User: What is the target, and where does the nanobody sit?

Model: It is a RelE/ParE family toxin from a type II toxin-antitoxin system in Pseudomonadota. The site spans two helical stretches and neighbouring strands. All structures and outcomes here reflect a model's predictions, not laboratory measurements.

User: Here are the sequences, each numbered sequentially rather than by an antibody scheme.

Target: MGTKPEVTRRLLVSESAEEDLRSISRYIATESDRATADAIRTGIISHCRRLADLPGTLGTERAELSPGLRSTPHKNYVMYFRYSGDRVEIVNVLDAHRDVAAHFSPQDDNG

Starting nanobody: DVQLVESGGGLVQAGGSLGLSCAASGTSFSFATVGWYRQAPGKQREMVATSDMEGITTYADSAKGRFTISRDNAKNTVYLQMNSLKPEDTAVYYCNYNNPYRIGGPVNYWGQGTQVTVSS

Here is the predicted structure of the unmutated complex.
């Protein structure tokens, strides 16, 4: 067991990412069962925590979708996030087969 | 906006059981600590049970072994199963949503409360 990572970031989440997780849970609970939905949710939450706790910059740059956006896969989903100083901001968690360009359509500039 | 609605309160005999539920609208539990607090007349509001975003539960000493918190993230609902009820459990029970992780700053919401009365 070594020392803690030199850089630990605060985990922050968007309202949209919260709703994404609820929608995923509803879908899986309907298509499979509640235990499977809970397990997938727990895995995604743990992955979000790791993004904040691990050193360096993780995931793949996705600036073509939105400035500063990064992504990393998690099973059948893709987690979208940004690094902002000492923070990791979870933006969305979407199905891997989703048309993400449409999702980040004209509203991406917020303005 | 955000609304938390408790239900399931009422009058129950000592030794009995009661199940509380709290449904949220306008927000999601996914990254929140949700829980139950209670306040008896003339006393300060106290924590009864909480469930954080990772599913870790915390109970007040007075509730351990008798009460069980659970959450259904798909239904945006948190539950409190109360067994072996005692007259000292008589209080208004409040649902709480706390999200210190929200972009834009921490948020904290309370329900209006549901009365639990335990008769001897």
């Amino acid at each position: 067991m070594g020392t803690k990572p030199e850089v630990t970031r605060r985990l922050l989440v968007s309202e949209s990412a919260e709703e994404d997780l609820r929608s995923i849970s509803r879908y899986i609970a309907t298509e499979s069962d509640r235990a499977t939905a809970d397990a997938i949710r727990t895995g995604i939450i743990s992955h979000c925590r790791r993004l904040a706790d691990l050193p360096g910059t993780l995931g793949t740059e996705r600036a073509e979708l939105s400035p500063g956006l990064r992504s990393t896969p998690h099973k059948n989903y893709v987690m979208y996030f940004r690094y902002s100083g000492d923070r990791v901001e979870i933006v969305n968690v979407l199905d891997a087969h989703r048309d993400v360009a449409a999702h980040f359509s004209p509203q991406d500039d917020n303005g | 906006d955000v609304q938390l609605v408790e239900s399931g309160g009422g009058l129950v005999q000592a030794g009995g059981s009661l199940g509380l539920s709290c449904a949220a609208s306008g927000t999601s539990f996914s990254f929140a600590t949700v829980g139950w607090y209670r306040q008896a007349p003339g006393k300060q509001r106290e924590m009864v049970a909480t469930s954080d975003m990772e599913g870790i539960t915390t109970y007040a000493d007075s509730a351990k072994g008798r009460f069980t918190i659970s959450r259904d993230n798909a239904k945006n609902t948190v539950y409190l199963q109360m067994n072996s009820l005692k007259p000292e459990d008589t209080a208004v029970y409040y649902c709480n949503y706390n999200n210190p992780y929200r972009i834009g700053g921490p948020v904290n919401y309370w329900g209006q409360g549901t009365q639990v009365t335990v008769s001897s």

What happens with serine 28 to glycine, tyrosine 101 to tryptophan and arginine 102 to lysine?

Model: The nanobody's Ser28 (CDR1) and Arg102 (CDR3) contact target Glu18, while Tyr101 (CDR3) meets target Leu11, Val13 and Arg49. Predicted binding is much weaker than for the parent sequence, the best design so far. No reliable pose emerges, and blame cannot be divided.

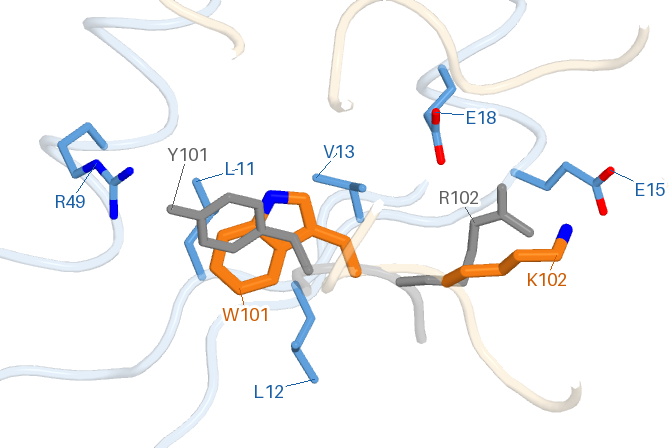
Tryptophan 101 and lysine 102 overlaid on the parent's pose near target Leu11 and Glu18, with old side chains gray, new ones orange and target residues blue. The close-ups each come from a single predicted structure, whose polar contacts are dashed; the text goes by what most predictions agree on, which may be fewer bonds.

User: And threonine 27 to isoleucine, serine 30 to glycine, glycine 55 to aspartate and isoleucine 103 to serine?

Model: Thr27 grazes target Glu18, Ser30 meets Glu18, Leu21, Arg22 and Arg41, and Gly55 (CDR2) has no lasting partner. Ile103 lies against target residues 12–14 and Glu89. This mutant comes out ahead in the prediction and becomes the parent sequence. Asp55 forms a salt bridge with target Arg41, while Ser103 keeps backbone pairing with Val13 and adds hydrogen bonds to Val13, Ser14 and Glu89. Either gain could contribute.

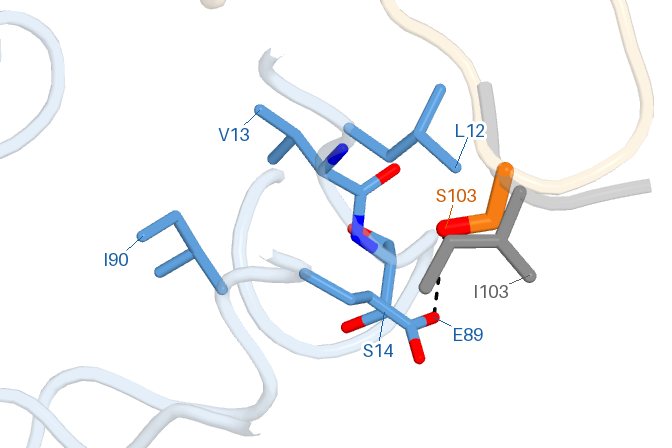
Isoleucine 103 to serine beside target Val13, Ser14 and Glu89.

User: Phenylalanine 29 to threonine?

Model: Phe29 only brushes target Glu18, yet the mutation is predicted to diminish binding sharply. Threonine makes no lasting contact, and the nanobody's Phe31 loses target Leu11. Perhaps the ring supports CDR1's shape.

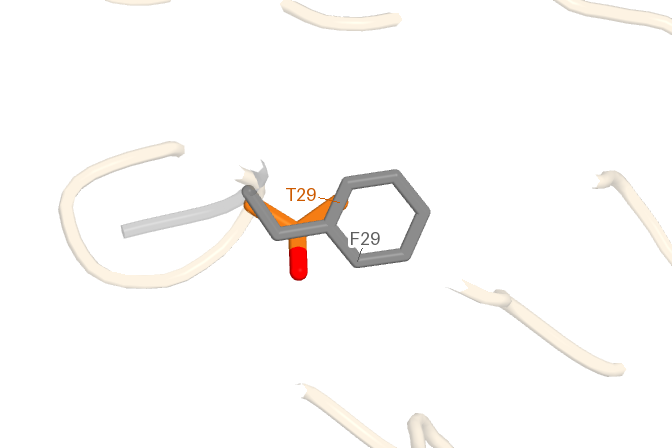
Phenylalanine 29 to threonine, with no target residue close enough to draw.

User: Arginine 102 to histidine?

Model: In this parent, Arg102 lightly touches target Leu12, Val13, Glu15 and Glu18. The mutant is a poorer predicted binder. Histidine rests on Glu15, but neighbouring Ser103 loses hydrogen bonds to the target backbone. A mostly neutral ring probably suits this acidic patch less well.

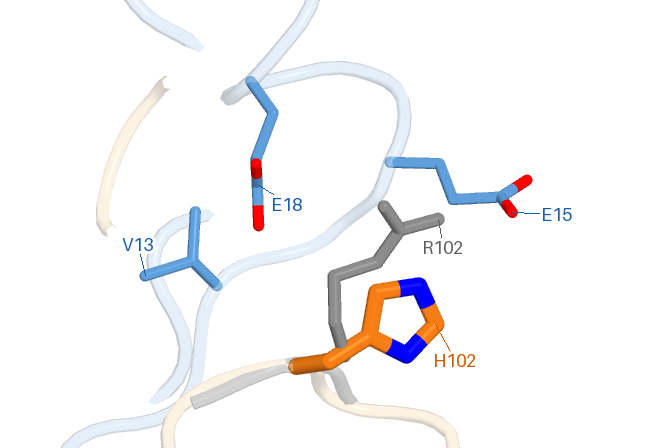
Arginine 102 to histidine near target Glu15 and Glu18.

User: Tyrosine 101 to phenylalanine?

Model: Tyr101 leans on target Leu11 and pairs backbones with Val13. Removing its hydroxyl is expected to hurt greatly, leaving no dependable pose. This parent's contacts don't explain why.

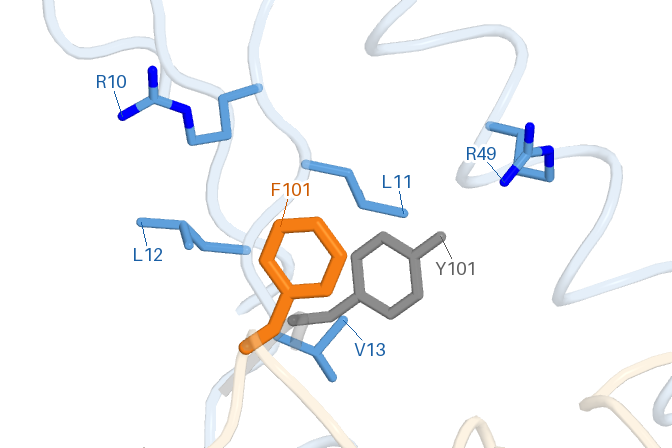
Phenylalanine 101 overlaid on the parent's pose near target Leu11 and Val13.

User: What about glycine 30 to glutamate, phenylalanine 31 to tyrosine, glutamate 54 to aspartate and arginine 102 to asparagine?

Model: Gly30's backbone bonds to target Arg41, and Phe31 nestles among Leu11, Val13, Glu18, Leu21, Ile45 and Cys48. Glu54 and Arg102 make only glancing contacts. The mutant falls far behind in the prediction, without a settled pose. A hydroxyl in Phe31's largely hydrophobic pocket is one possible cause.

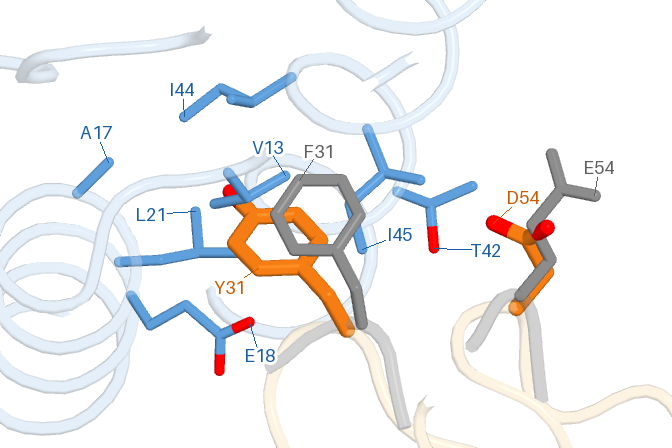
Tyrosine 31 and aspartate 54 overlaid on the parent's pose near target Leu21 and Ile45.

User: Asparagine 99 to aspartate?

Model: Asn99, in CDR3, hydrogen-bonds to target Glu18. Predicted binding is far weaker, and the pose is uncertain. Facing negative charges may be costly in this parent.

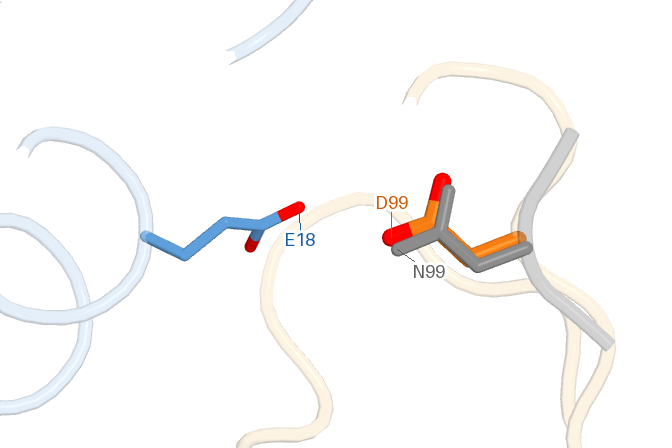
Asparagine 99 to aspartate beside target Glu18.

User: Glycine 30 to histidine, asparagine 99 to arginine and arginine 102 to lysine?

Model: Gly30 holds target Arg41, while Asn99 and Arg102 sit by Glu18. This is a much poorer predicted binder with no clear placement. Larger side chains at 30 and 99 might crowd the interface.

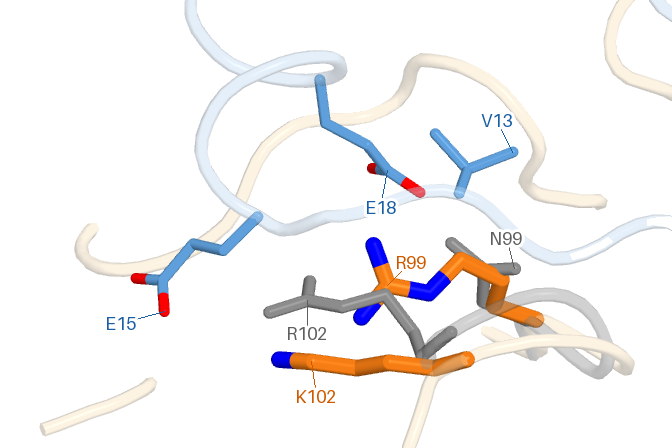
Arginine 99 and lysine 102 overlaid on the parent's pose near target Glu15 and Glu18.

User: Arginine 102 to glutamate?

Model: Arg102 skims target Glu15 and Glu18. Reversing its charge is predicted to diminish binding heavily. No reliable pose remains, plausibly because the acids repel.

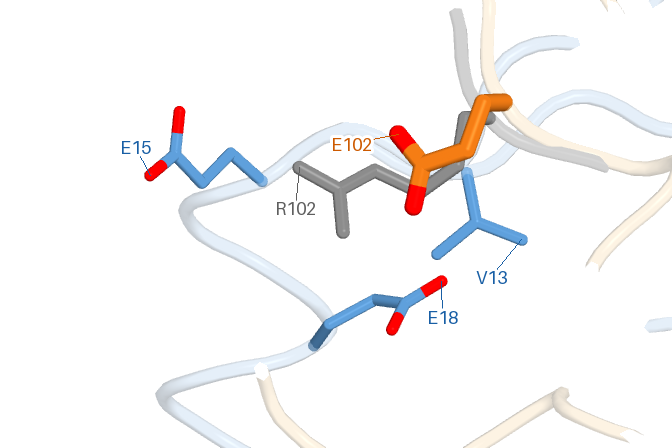
Glutamate 102 overlaid on the parent's pose near target Glu15 and Glu18.

User: Glycine 30 to serine, phenylalanine 31 to proline, aspartate 55 to phenylalanine and tyrosine 101 to glutamate?

Model: Gly30 and Asp55 engage target Arg41, Phe31 fills the hydrophobic pocket, and Tyr101 covers Leu11. Predicted binding is much weaker, with no trustworthy pose. Losing both rings and a salt bridge probably removes too much.

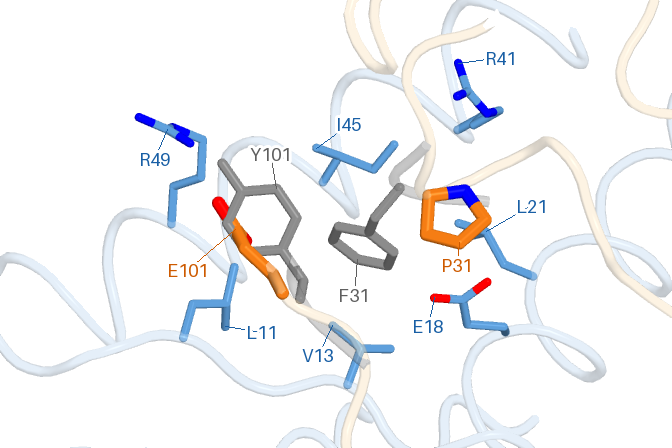
Proline 31 and glutamate 101 overlaid on the parent's pose near target Leu11 and Leu21.

User: Serine 28 to threonine, phenylalanine 29 to methionine, aspartate 55 to asparagine and serine 103 to tyrosine?

Model: Ser28 meets target Glu18, Glu19 and Arg22, Phe29 grazes Glu18, Asp55 pairs with Arg41, and Ser103 bonds to Val13, Ser14 and Glu89. Together the mutations are expected to hurt badly. Asn55 reduces the salt bridge to a hydrogen bond, and Tyr103 trades its hydrogen bonds for packing. Both may matter.

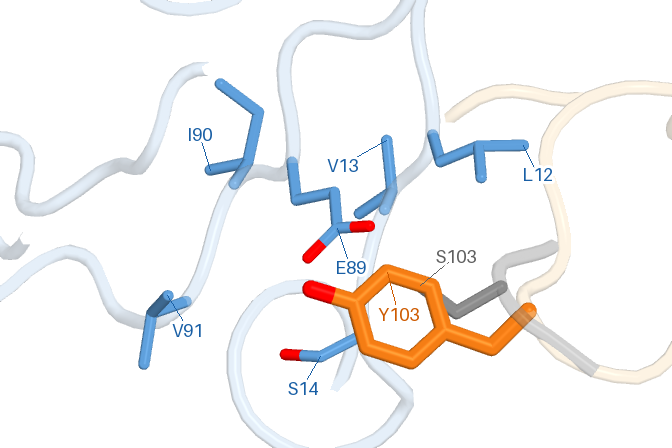
Serine 103 to tyrosine near target Val13 and Glu89.

User: Serine 103 to asparagine?

Model: Ser103 bonds to target Glu89 and the backbone of Val13 and Ser14. The mutant comes out well behind in the prediction. Asparagine keeps only Glu89, suggesting the backbone bonds count.

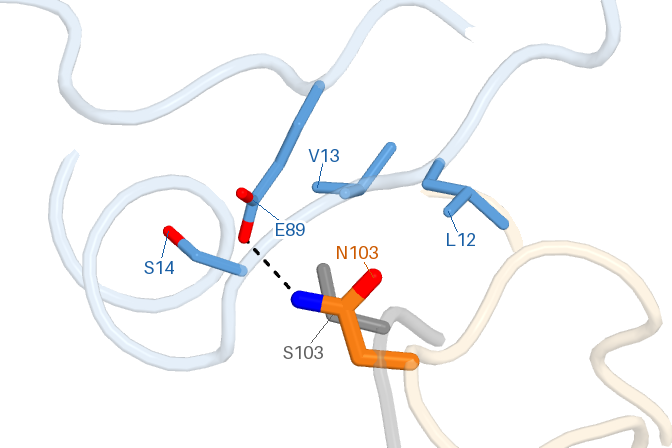
Serine 103 to asparagine near target Val13 and Glu89.

User: Glycine 30 to serine, asparagine 99 to aspartate and glycine 104 to serine?

Model: Gly30 bonds to target Arg41, Asn99 to Glu18, and Gly104 has no regular partner. Predicted binding is stronger, making this the parent sequence. Ser30 regains target Glu18, Leu21 and Arg22, and Ser104 hydrogen-bonds to Glu15. Those gains may offset Asp99, which was unfavorable alone and sits close to Glu18's like charge.

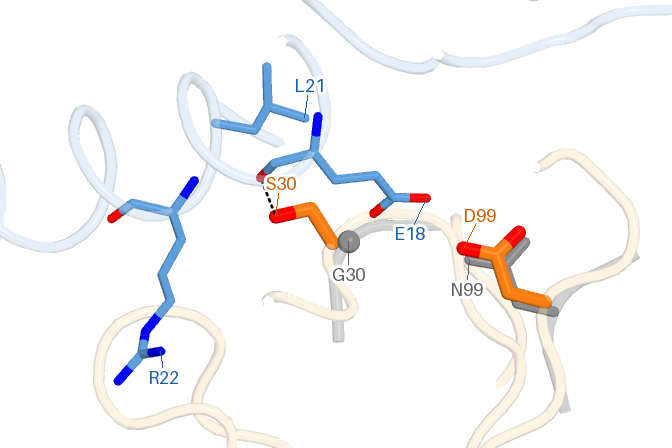
Glycine 30 to serine and asparagine 99 to aspartate near target Glu18, Leu21 and Arg22.

User: Serine 28 to isoleucine, phenylalanine 29 to tryptophan, methionine 53 to isoleucine and tyrosine 101 to phenylalanine?

Model: Ser28 and Phe29 lie by target Glu18, Met53 meets Arg41, Ile45 and Arg49, and Tyr101 meets Leu11 and Val13. The result is a far poorer predicted binder lacking a firm pose. Phe101, unfavorable alone earlier, may contribute.

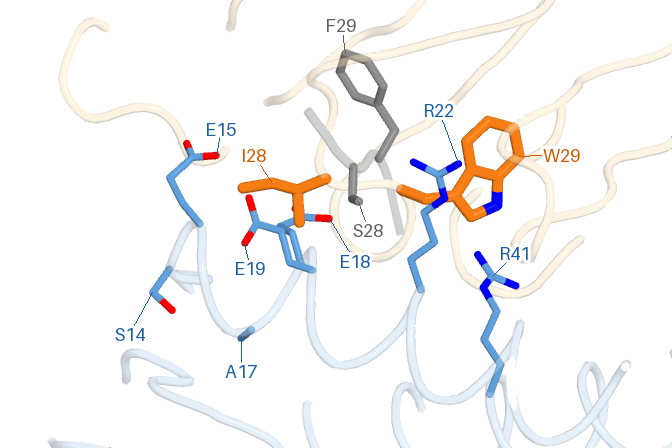
Isoleucine 28 and tryptophan 29 overlaid on the parent's pose near target Glu18 and Arg22.

User: Serine 30 to isoleucine?

Model: Ser30 bonds to target Glu18, Arg22 and Arg41 and touches Leu21. The mutation is predicted to diminish binding considerably. Isoleucine packs, but the Glu18 and Arg22 bonds vanish and the nanobody's Phe31 loses target Cys48. The space probably suits small residues.

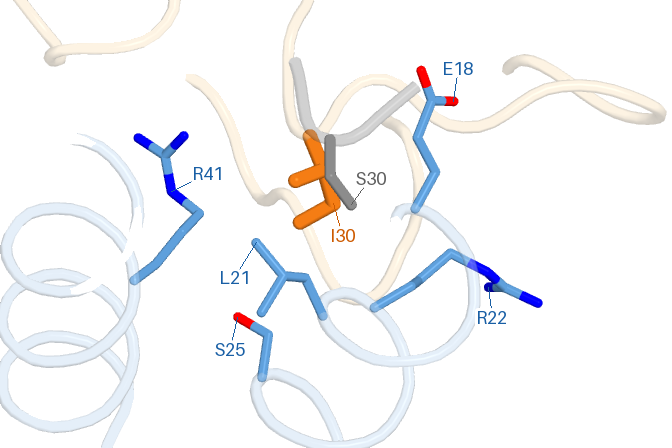
Serine 30 to isoleucine among target Glu18, Leu21 and Arg22.

User: Serine 28 to asparagine, phenylalanine 29 to tyrosine, glutamate 54 to arginine and serine 103 to threonine?

Model: Ser28 and Phe29 border target Glu18, Glu54 meets Ser46 and Arg49, and Ser103 holds Val13, Ser14 and Glu89. Predicted binding is far weaker, with the pose unresolved. Repulsion between Arg54 and target Arg49 is one candidate.

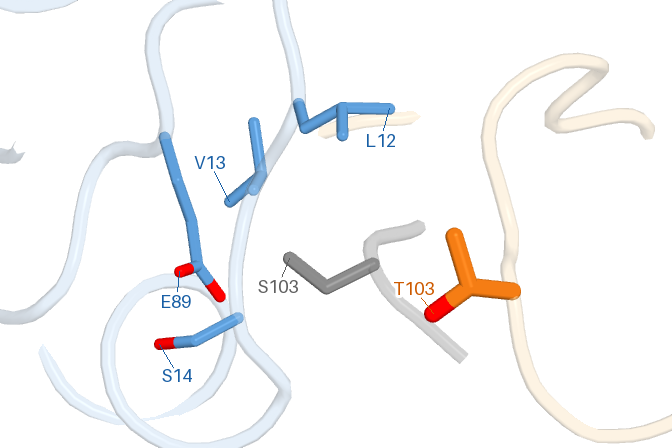
Threonine 103 overlaid on the parent's pose near target Val13 and Glu89.

User: Arginine 102 to lysine?

Model: Arg102 now forms salt bridges with target Glu15 and Glu18. The swap is expected to hurt substantially. Lysine reaches only Glu18, and CDR1 contacts loosen. Arginine's broad guanidinium group seems better at spanning both acids.

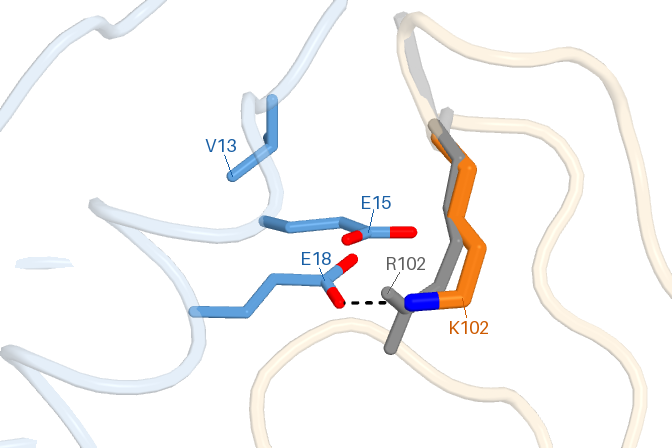
Arginine 102 to lysine near target Glu15 and Glu18.

User: Serine 103 to tyrosine?

Model: Ser103 sits against target Val13, Ser14 and Glu89. This mutant lands far behind in the prediction, with no convincing pose. The bulky ring may disrupt backbone pairing.

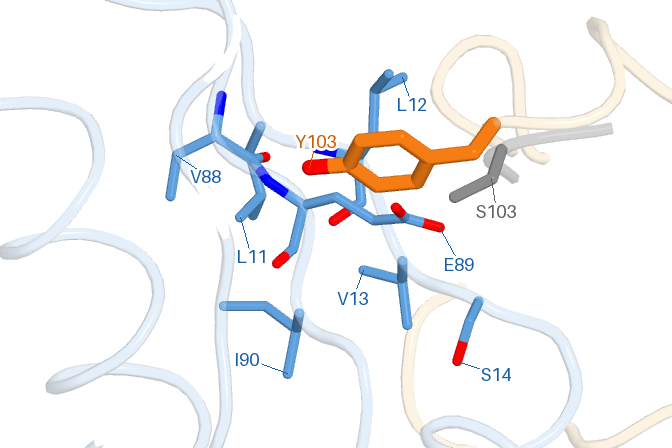
Tyrosine 103 overlaid on the parent's pose near target Val13 and Glu89.

User: Proline 100 to glutamate?

Model: Pro100, in CDR3, has no persistent target contact. The mutation is predicted to boost binding and is kept. Glu100 has no such contact either, though the nanobody's Glu54, Asp55 and Arg71 gain packing on target Ser46, Thr42 and Arg41. The effect may be indirect, through loop shape.

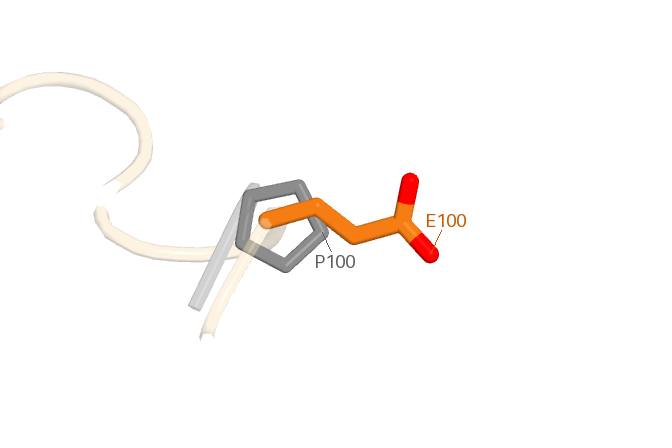
Proline 100 to glutamate, with no target residue close enough to draw.

User: Which design is best overall?

Model: That last mutant, a much better predicted binder than the start, with a confidently modelled interface. It carries Ile27, Asp55, Asp99, Glu100, Ser103 and Ser104, with Ser30 restored.

Final sequence: DVQLVESGGGLVQAGGSLGLSCAASGISFSFATVGWYRQAPGKQREMVATSDMEDITTYADSAKGRFTISRDNAKNTVYLQMNSLKPEDTAVYYCNYNDEYRSSGPVNYWGQGTQVTVSS

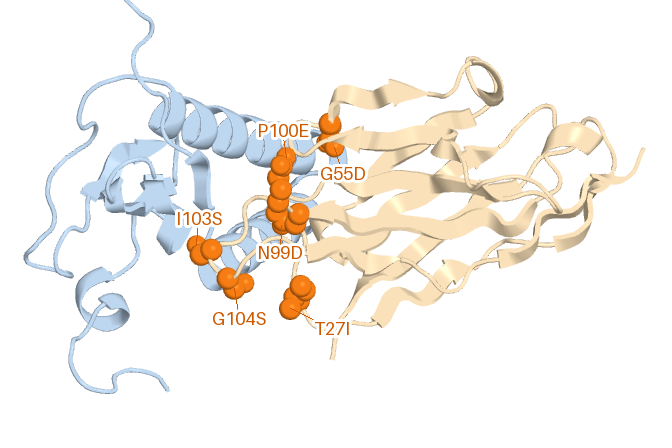
The final complex, target pale blue and nanobody pale orange, with side chains that differ from the start as orange spheres.

User: What does this target want from a binder?

Model: In CDR3, the predictions favor Tyr101 and a small, polar Ser103 pairing with the target strand at Val13, plus Arg102 spanning target Glu15 and Glu18. In CDR1 they favor a small residue at 30 and phenylalanine at 29. Phe31 fills the pocket around target Leu21 and Ile45, and acidic Glu54 and Asp55 face target Arg49 and Arg41, though none of these three is mutated alone.

The predictions argue against bulk at 30, tyrosine or asparagine at 103, and an acid at 102. Even conservative swaps, phenylalanine at 101 or lysine at 102, are expected to weaken binding greatly.